# Antibody Fv designs against a bacterial Fis family transcriptional regulator

Target sequence: MPPLRDRREDILPLARQLLAEATIRLKRPIEGLSPRAADQLLRYKWPGNVRELENAMERAVALARVNRTDFDDLPEEVRQAVPVPSPSGHVKALEEVEKEYILAVLALNDGNQTRTAEQLEIGSATLYRKLKKFGAEAGDGEPDSS

Starting Fv: VH: QVQLQQSDAELVKPGASVKISCKASGYTFTDFYMHWAKQKPEQGLEWIGYIYPADGRTKYNEKFKGKATLTADKSSSTAYMQLNSLTSEDSAVYFCKRDGLDHWGQGTTLTVSS VL: DIQMTQSPASLSVSVGETVTITCRASENLKDFLAWYQQKQGKSPQLLVYAASHLEDGVPSRFSGSGSGTQYSLKINSLQSEDFGSYYCQHIGGSEWTFGGGTRLEIK

Computed backbone of the complex, before any changes:
Amino acid sequence: MPPLRDRREDILPLARQLLAEATIRLKRPIEGLSPRAADQLLRYKWPGNVRELENAMERAVALARVNRTDFDDLPEEVRQAVPVPSPSGHVKALEEVEKEYILAVLALNDGNQTRTAEQLEIGSATLYRKLKKFGAEAGDGEPDSS
Amino acid sequence: QVQLQQSDAELVKPGASVKISCKASGYTFTDFYMHWAKQKPEQGLEWIGYIYPADGRTKYNEKFKGKATLTADKSSSTAYMQLNSLTSEDSAVYFCKRDGLDHWGQGTTLTVSS
Amino acid sequence: DIQMTQSPASLSVSVGETVTITCRASENLKDFLAWYQQKQGKSPQLLVYAASHLEDGVPSRFSGSGSGTQYSLKINSLQSEDFGSYYCQHIGGSEWTFGGGTRLEIK
Repeated sequence: MPPLRDRREDILPLARQLLAEATIRLKRPIEGLSPRAADQLLRYKWPGNVRELENAMERAVALARVNRTDFDDLPEEVRQAVPVPSPSGHVKALEEVEKEYILAVLALNDGNQTRTAEQLEIGSATLYRKLKKFGAEAGDGEPDSS
Repeated sequence: QVQLQQSDAELVKPGASVKISCKASGYTFTDFYMHWAKQKPEQGLEWIGYIYPADGRTKYNEKFKGKATLTADKSSSTAYMQLNSLTSEDSAVYFCKRDGLDHWGQGTTLTVSS
Repeated sequence: DIQMTQSPASLSVSVGETVTITCRASENLKDFLAWYQQKQGKSPQLLVYAASHLEDGVPSRFSGSGSGTQYSLKINSLQSEDFGSYYCQHIGGSEWTFGGGTRLEIK
């Protein structure tokens, strides 16, 4: 069974499930995670795996002051998480990592560019230029096989 | 250079179906959403919907649900729009458009006439 | 759903005049607003992105402005090649919304 840090696509679905279960058990009317809180869950390594995630969601529901779990409701270790390098394999160029991340966030938002830009903390002009650049680089005159 | 090459104009009878293609080149087809729009002669543009080729998810303008079906073929980098139960109201130019691109496909003229 | 009202619907002007086209939205677009020019028989071509940023290769006589719910496209010293139709578009959501268009005719 792989650790949560190696199956990041499972983190948010599982967190929402655990949050909903904690909401029922604690009888608190919490409707979900704020965008900032959700992003921070993805940054953390989860050394305690699902058990740690469950405890974090229970704590967040218990401490929430509004109808959503916010960044400040997360444990200090989760709030202080920094991005980690890829654990193995080929080291990617920074621009390639940026492209993959922006496109992944856009896909998570079903193509909603406004929400994508807000989560990435960039402006609409910046997002347009990046998307245009990602789609134009094949025309730089450098041939490459896929 | 990114290109969106659409299929040729179509002349069809009422009640028929048509499938319009949009072949993408110059970028990774699965990385970007592909949108479709309709434009009747001397009228404005209407958004039809999108497809995300990586996983095939779609979203439709409510007006076009049941009228349009969007698909994509990853192996040929081609997006398709099928229009069903055609009437004269479907006569228009149809465009495909990728996110983050400064131009559209060249358009496909559909004429529905008895 | 976002509603967008573009005005005027048509305009007949002389070469050298200044034209302003307006797009109003039912909610804040947060500058996810584009302007397109469309020549007869052609597909739309981008003029302005992010409300106020000119696309590469577009003449400087074009400019975009506005924020929130109201945006404008201005064409200074209009040229004969500027004849055609103009559209605003909101691209910030999963769905797209277009303005109704402005047909610009040169006298």

All structures and binding outcomes were computed, and none was measured in an assay. Antibody residues carry H: (heavy) or L: (light) and are numbered sequentially along each chain; unprefixed residues belong to the target.

The site was largely helical, running from Lys99 to about Gly135 and including a loop at Asp110–Asn112. The starting heavy chain covered Leu103, Ala107, the loop and Phe134, while the light chain lay over Gln113–Glu118 and Ser124–Arg129. Both chains formed salt bridges with Lys132.

Design 1. Following L:A50I and L:G93Y, the target was predicted to be bound far worse than by the starting Fv. No reliable pose emerged. L:Ala50 in CDR-L2 had rested against Ser124 and Ala125, and L:Gly93 in CDR-L3 had grazed Gly111, Asn112 and Thr114. Either larger side chain may have crowded the interface, and both were discarded.

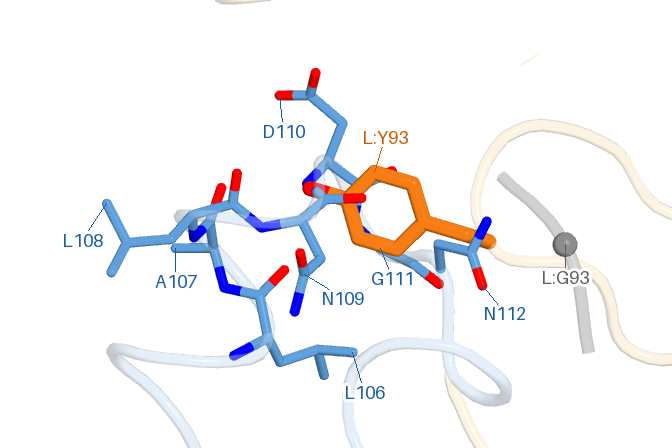
L:G93Y overlaid on the earlier pose near Asp110, Gly111 and Asn112, with the old side chain gray, the new one orange and target residues blue. Throughout, dashed lines are the polar contacts of just the one model drawn; a bond that most other predictions lack is treated as absent in the text.

Design 2. There was reason to expect that H:G26D and H:Y52W made binding weaker. Position H:26 still only brushed Gly135, and the tryptophan in CDR-H2 lay on Ala107 as the tyrosine had. Lys132 exchanged its salt bridge with H:Asp102 for one with L:Asp56. These contacts did not clearly explain the decline, and the pair was dropped.

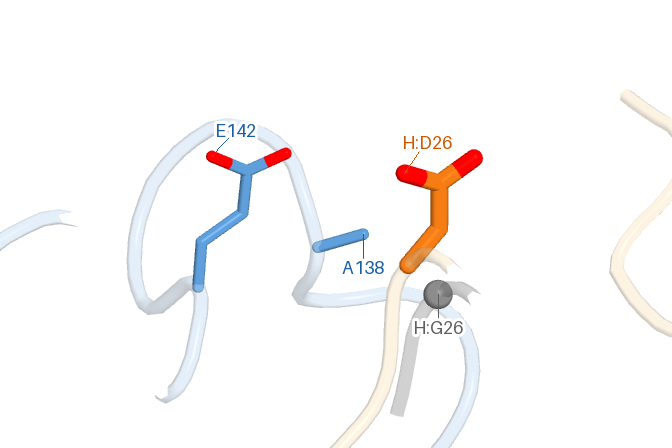
H:G26D with target Ala138 and Glu142.

Design 3. Carrying L:F32H and L:G92A, the binder was, relative to the current lead, severely impaired in predicted binding. The complex could not be modelled with confidence. L:Phe32 in CDR-L1 had covered Gln113, Thr114, Ala117 and Ser124, while the L:Gly92 backbone had hydrogen-bonded to Gln113 and Thr114. A more polar ring or an added methyl group could each have disturbed this close fit. Neither was kept.

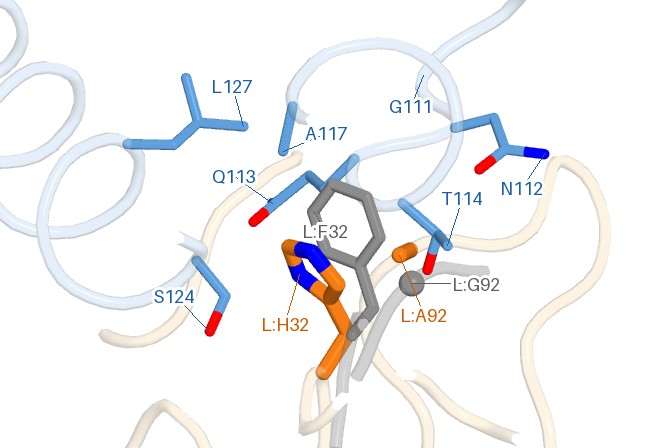
L:F32H and L:G92A with target Gln113, Thr114, Ala117 and Ser124.

Design 4. With the current lead as the baseline, L:G92Q sharply lowered predicted affinity. This mutation alone left no dependable pose and was rejected. Glycine probably allowed the close approach, or the backbone conformation, needed for the hydrogen bonds to Gln113 and Thr114. That reading also fitted the alanine in design 3.

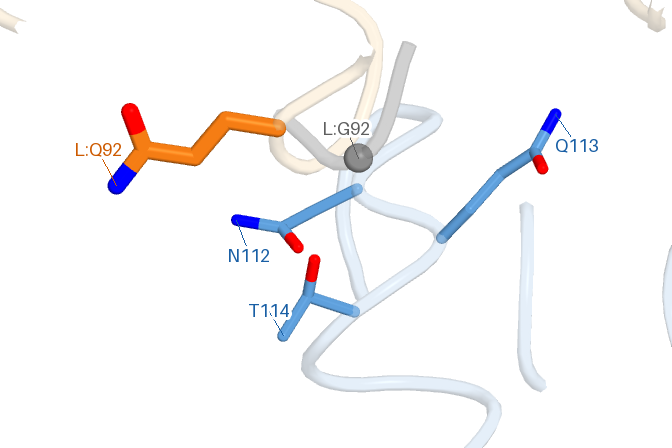
L:G92Q overlaid on the earlier pose beside Asn112, Gln113 and Thr114.

Design 5. With H:Y33K and H:Y52I, the Fv likely ranked far below the current lead as a binder. Its placement on the target was uncertain. H:Tyr33 in CDR-H1 had lain across Ala107, Asp110 and Gly111, and H:Tyr52 had also covered Ala107. Losing both rings plausibly removed a flat packing surface, which a lysine near Asp110 did not make up for. The lead was unchanged.

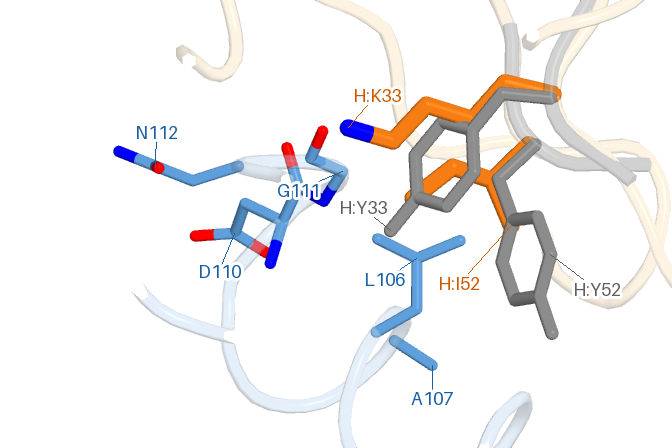
H:Y33K and H:Y52I overlaid on the earlier pose near Ala107, Asp110 and Gly111.

Design 6. Following H:Y50R and L:S94R, the target was predicted to be bound worse than by the current lead. Both original residues had hydrogen-bonded to the Asp110 backbone; both arginines formed salt bridges with its side chain, and only H:Arg50 kept the backbone bond. L:Phe32 gained Leu127, but H:Tyr33 lost Ala107. Asp110 already paired with H:Arg57 in the lead, so further positive charge may have added more crowding than attraction. The pair was set aside.

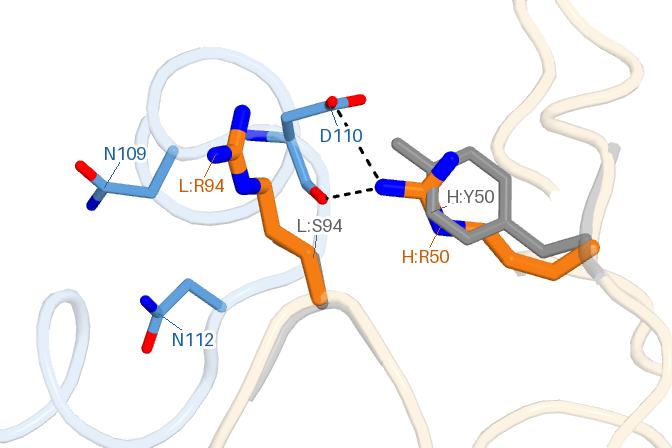
L:S94R and H:Y50R near Asn109, Asp110 and Asn112, with the old binder overlaid on the new pose.

Design 7. There was reason to expect that H:D31N and L:F32I made binding much weaker. No trustworthy pose was obtained. Asparagine removed the charge with which H:Asp31 had paired with Lys99, and isoleucine replaced the broad ring over Gln113, Thr114 and Ala117 with a smaller, branched group. Either could have been responsible, and neither was retained.

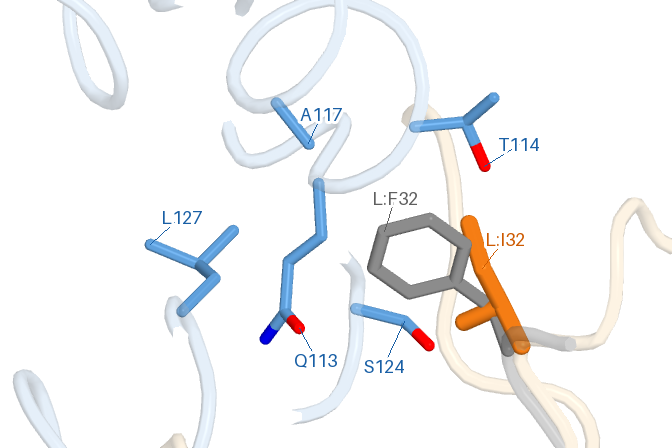
L:F32I overlaid on the earlier pose beside Gln113, Thr114, Ala117 and Ser124.

Design 8. Carrying H:Y33F and H:D99N, the binder was improved in predicted binding and became the current lead. Phenylalanine preserved the packing on Ala107, Asp110 and Gly111 but gave up the hydrogen bond to the Gly111 backbone. H:Asn99 in CDR-H3 lightly touched Gly111 as well as Leu106 and Gln113. L:Ser94 gained a bond to the Asn109 backbone and packing on Asp110, while H:Tyr50 lost its bond to Asp110. Removing a poorly paired charge at H:99 may have helped, although the mutations were not separated.

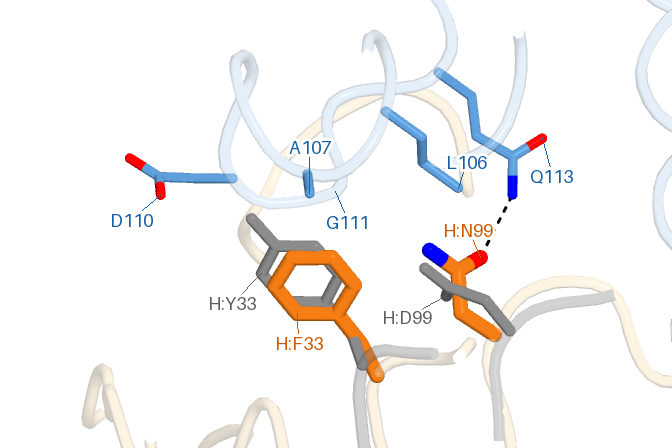
H:Y33F and H:D99N with target Leu106, Ala107, Asp110, Gly111 and Gln113.

Design 9. With the current lead as the baseline, H:L101A and L:S52D raised predicted affinity, and both were carried forward. The CDR-H3 leucine had only skimmed Tyr128, whereas alanine packed against Lys132, perhaps letting the loop settle closer. L:52 made no persistent target contact before or after, though aspartate could have complemented this basic helix from a distance. L:His53 lost its hydrogen bond to Arg129.

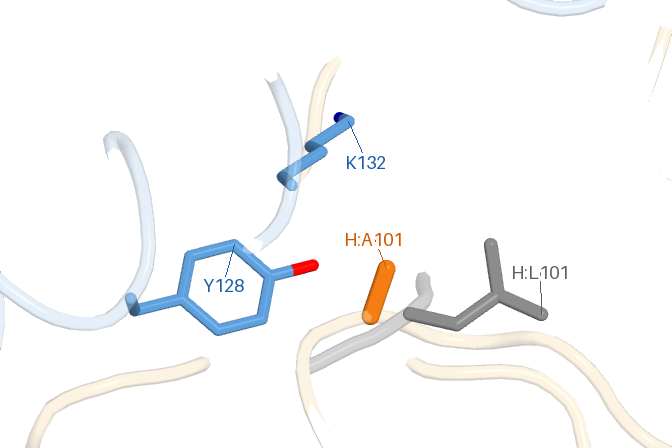
H:L101A with target Tyr128 and Lys132.

Design 10. With L:L29P, the Fv likely ranked alongside the current lead as a binder. Leucine and proline both made only marginal contact with Thr114, suggesting that this CDR-L1 position contributed little directly. The lead kept its leucine.

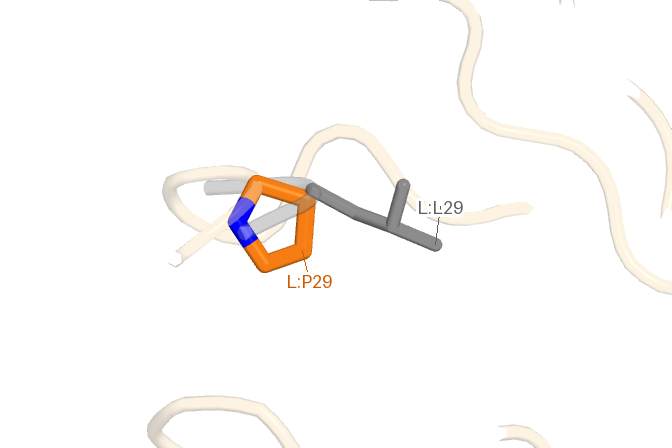
L:L29P, with no target residue close enough to be drawn.

Design 11. Following H:N99D and L:D31L, the target was predicted to be bound far worse than by the current lead. The restored aspartate at H:99 made only faint contacts, L:Leu31 preserved the backbone hydrogen bond to Ser124, and H:Tyr27 lost its packing on Gly135. These shifts hardly explained so large a drop. Returning a charge near Leu106, or making a polar CDR-L1 position hydrophobic, may have been costly. Both mutations were discarded.

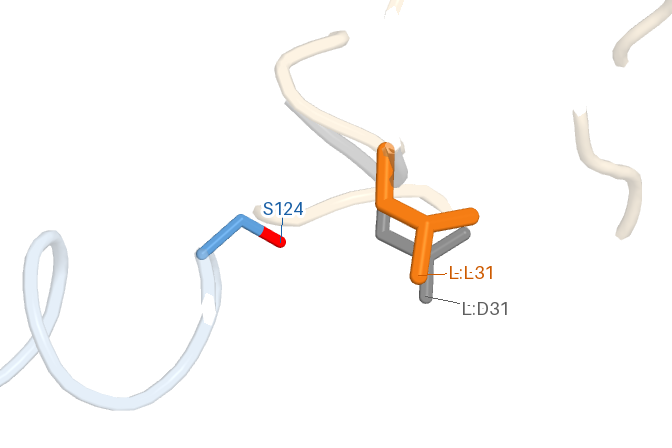
L:D31L with target Ser124.

Design 12. There was reason to expect that H:R57K and H:G100W made binding weaker. Lysine in CDR-H2 kept the Asp110 salt bridge but lacked arginine's hydrogen bond to the Ala107 backbone. Tryptophan traded the backbone bond between H:Gly100 and Lys132 for packing on Leu106, Gln113 and Leu131, and H:Ala101 lost contact with Lys132. The cost could have come from the lysine, the bulky indole or both, and neither was adopted.

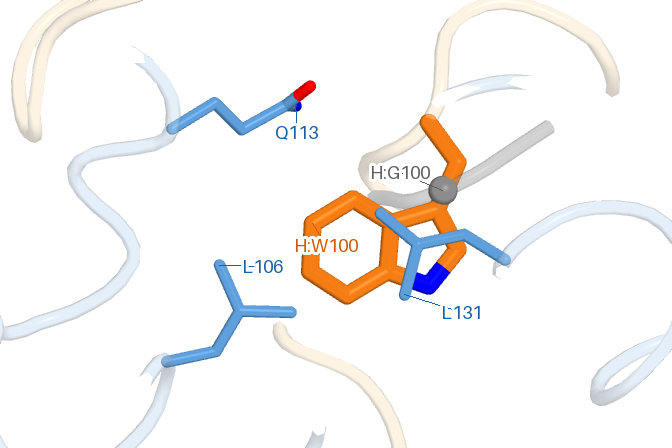
H:G100W with target Leu106, Gln113 and Leu131.

Design 13. Carrying H:F33I, the binder was impaired in predicted binding, so phenylalanine stayed. Isoleucine reached only Asp110, where the ring had also covered Ala107 and Gly111. H:Asn99 gained a bond to the Gly111 backbone, while H:Gly100 lost its bond to Lys132. Together with the tyrosine, phenylalanine and lysine variants, this suggested that the surface suited a flat aromatic ring.

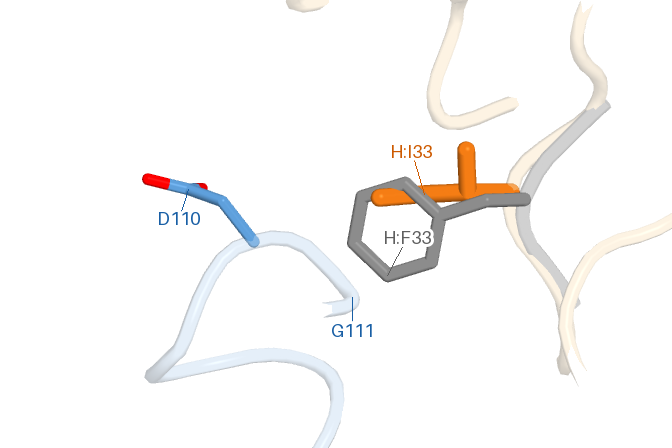
H:F33I near Asp110 and Gly111, with the old binder overlaid on the new pose.

Design 14. With the current lead as the baseline, H:G100I raised predicted affinity, giving a new lead. Isoleucine packed against Tyr128, Leu131 and Lys132 in place of glycine's backbone bond. H:Asn99 gained a backbone hydrogen bond to Gln113, H:Ala101 switched from Lys132 to Tyr128, and L:Asp56 lost a salt bridge with Lys132. Nonpolar packing along this helix apparently outweighed the polar losses. The tryptophan of design 12 had instead reached toward Leu106 and Gln113.

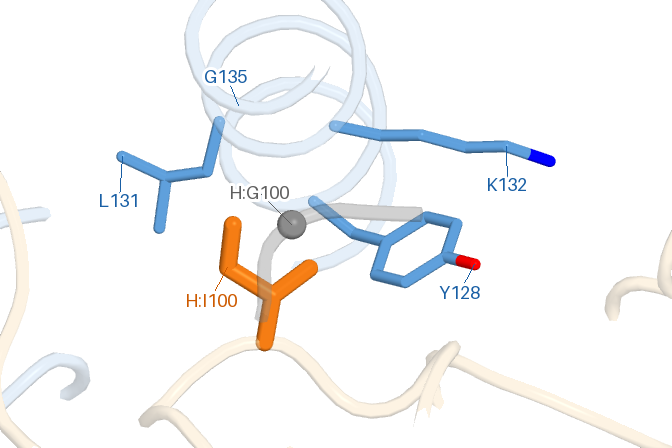
H:G100I with target Tyr128, Leu131, Lys132 and Gly135.

Design 15. With L:F32L and L:S94T, the Fv likely ranked below the current lead as a binder. Leucine kept Gln113, Thr114 and Ser124 but missed Ala117 and Leu127. Threonine retained only the Asp110 backbone bond, losing the Asn109 bond and the packing on Asp110. L:Lys30 replaced L:Asp31 in bonding to Ser124, L:Leu46 lost Tyr128, and L:Tyr49 lost Ala125. The light chain seemed to fit less closely overall, and the pair was rejected.

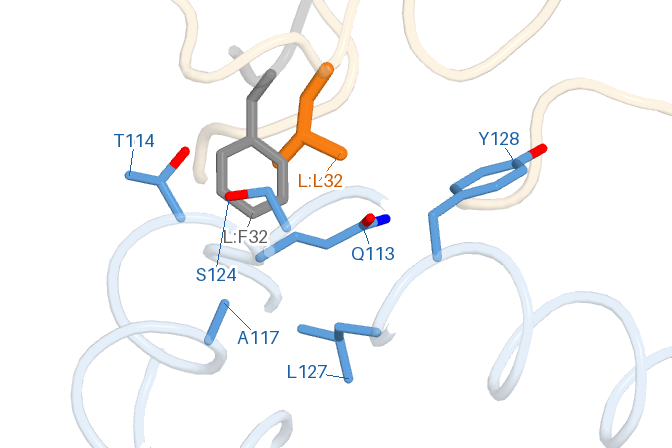
L:F32L with target Gln113, Thr114, Ala117, Ser124 and Leu127.

Design 14 was the best overall and was predicted, with a confident interface, to bind far better than the starting Fv. It carried H:Y33F, H:D99N, H:G100I, H:L101A and L:S52D.

Final Fv: VH: QVQLQQSDAELVKPGASVKISCKASGYTFTDFFMHWAKQKPEQGLEWIGYIYPADGRTKYNEKFKGKATLTADKSSSTAYMQLNSLTSEDSAVYFCKRNIADHWGQGTTLTVSS VL: DIQMTQSPASLSVSVGETVTITCRASENLKDFLAWYQQKQGKSPQLLVYAADHLEDGVPSRFSGSGSGTQYSLKINSLQSEDFGSYYCQHIGGSEWTFGGGTRLEIK

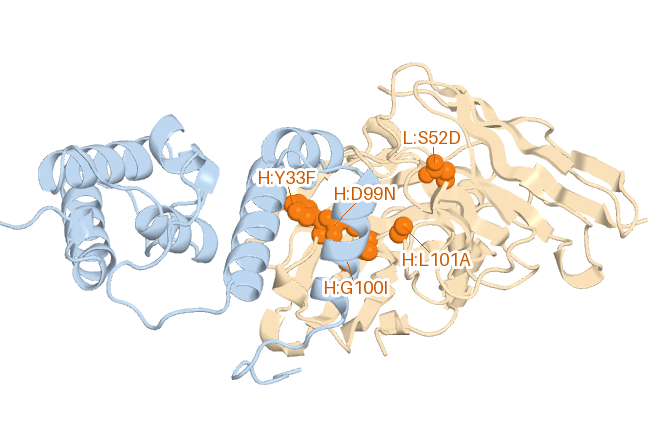
The final complex, with the target pale blue, the binder pale orange and side chains that differ from the start as orange spheres.

For this target, the predictions favored aromatic rings at H:33 over Ala107–Gly111 and at L:32 over Gln113–Leu127, glycine at L:92 beside Gln113 and Thr114, and isoleucine at H:100 against Tyr128, Leu131 and Lys132. Paired mutations gave less direct support to neutral asparagine at H:99, small residues at H:101, L:50 and L:93, serine at L:94 and arginine at H:57. Salt bridges from H:Asp31 to Lys99, L:Lys30 to Glu118 and L:Glu55 to Lys132 persisted, as did packing by H:Phe32 and L:Tyr49, though none was tested alone.

The predictions argued most clearly against adding a side chain at L:92 or replacing the H:33 ring with an aliphatic group. Every design that removed L:Phe32 or placed extra positive charge around Asp110 also fared worse, always alongside a second mutation. Overall, they favored close, shape-matched packing over additional salt bridges.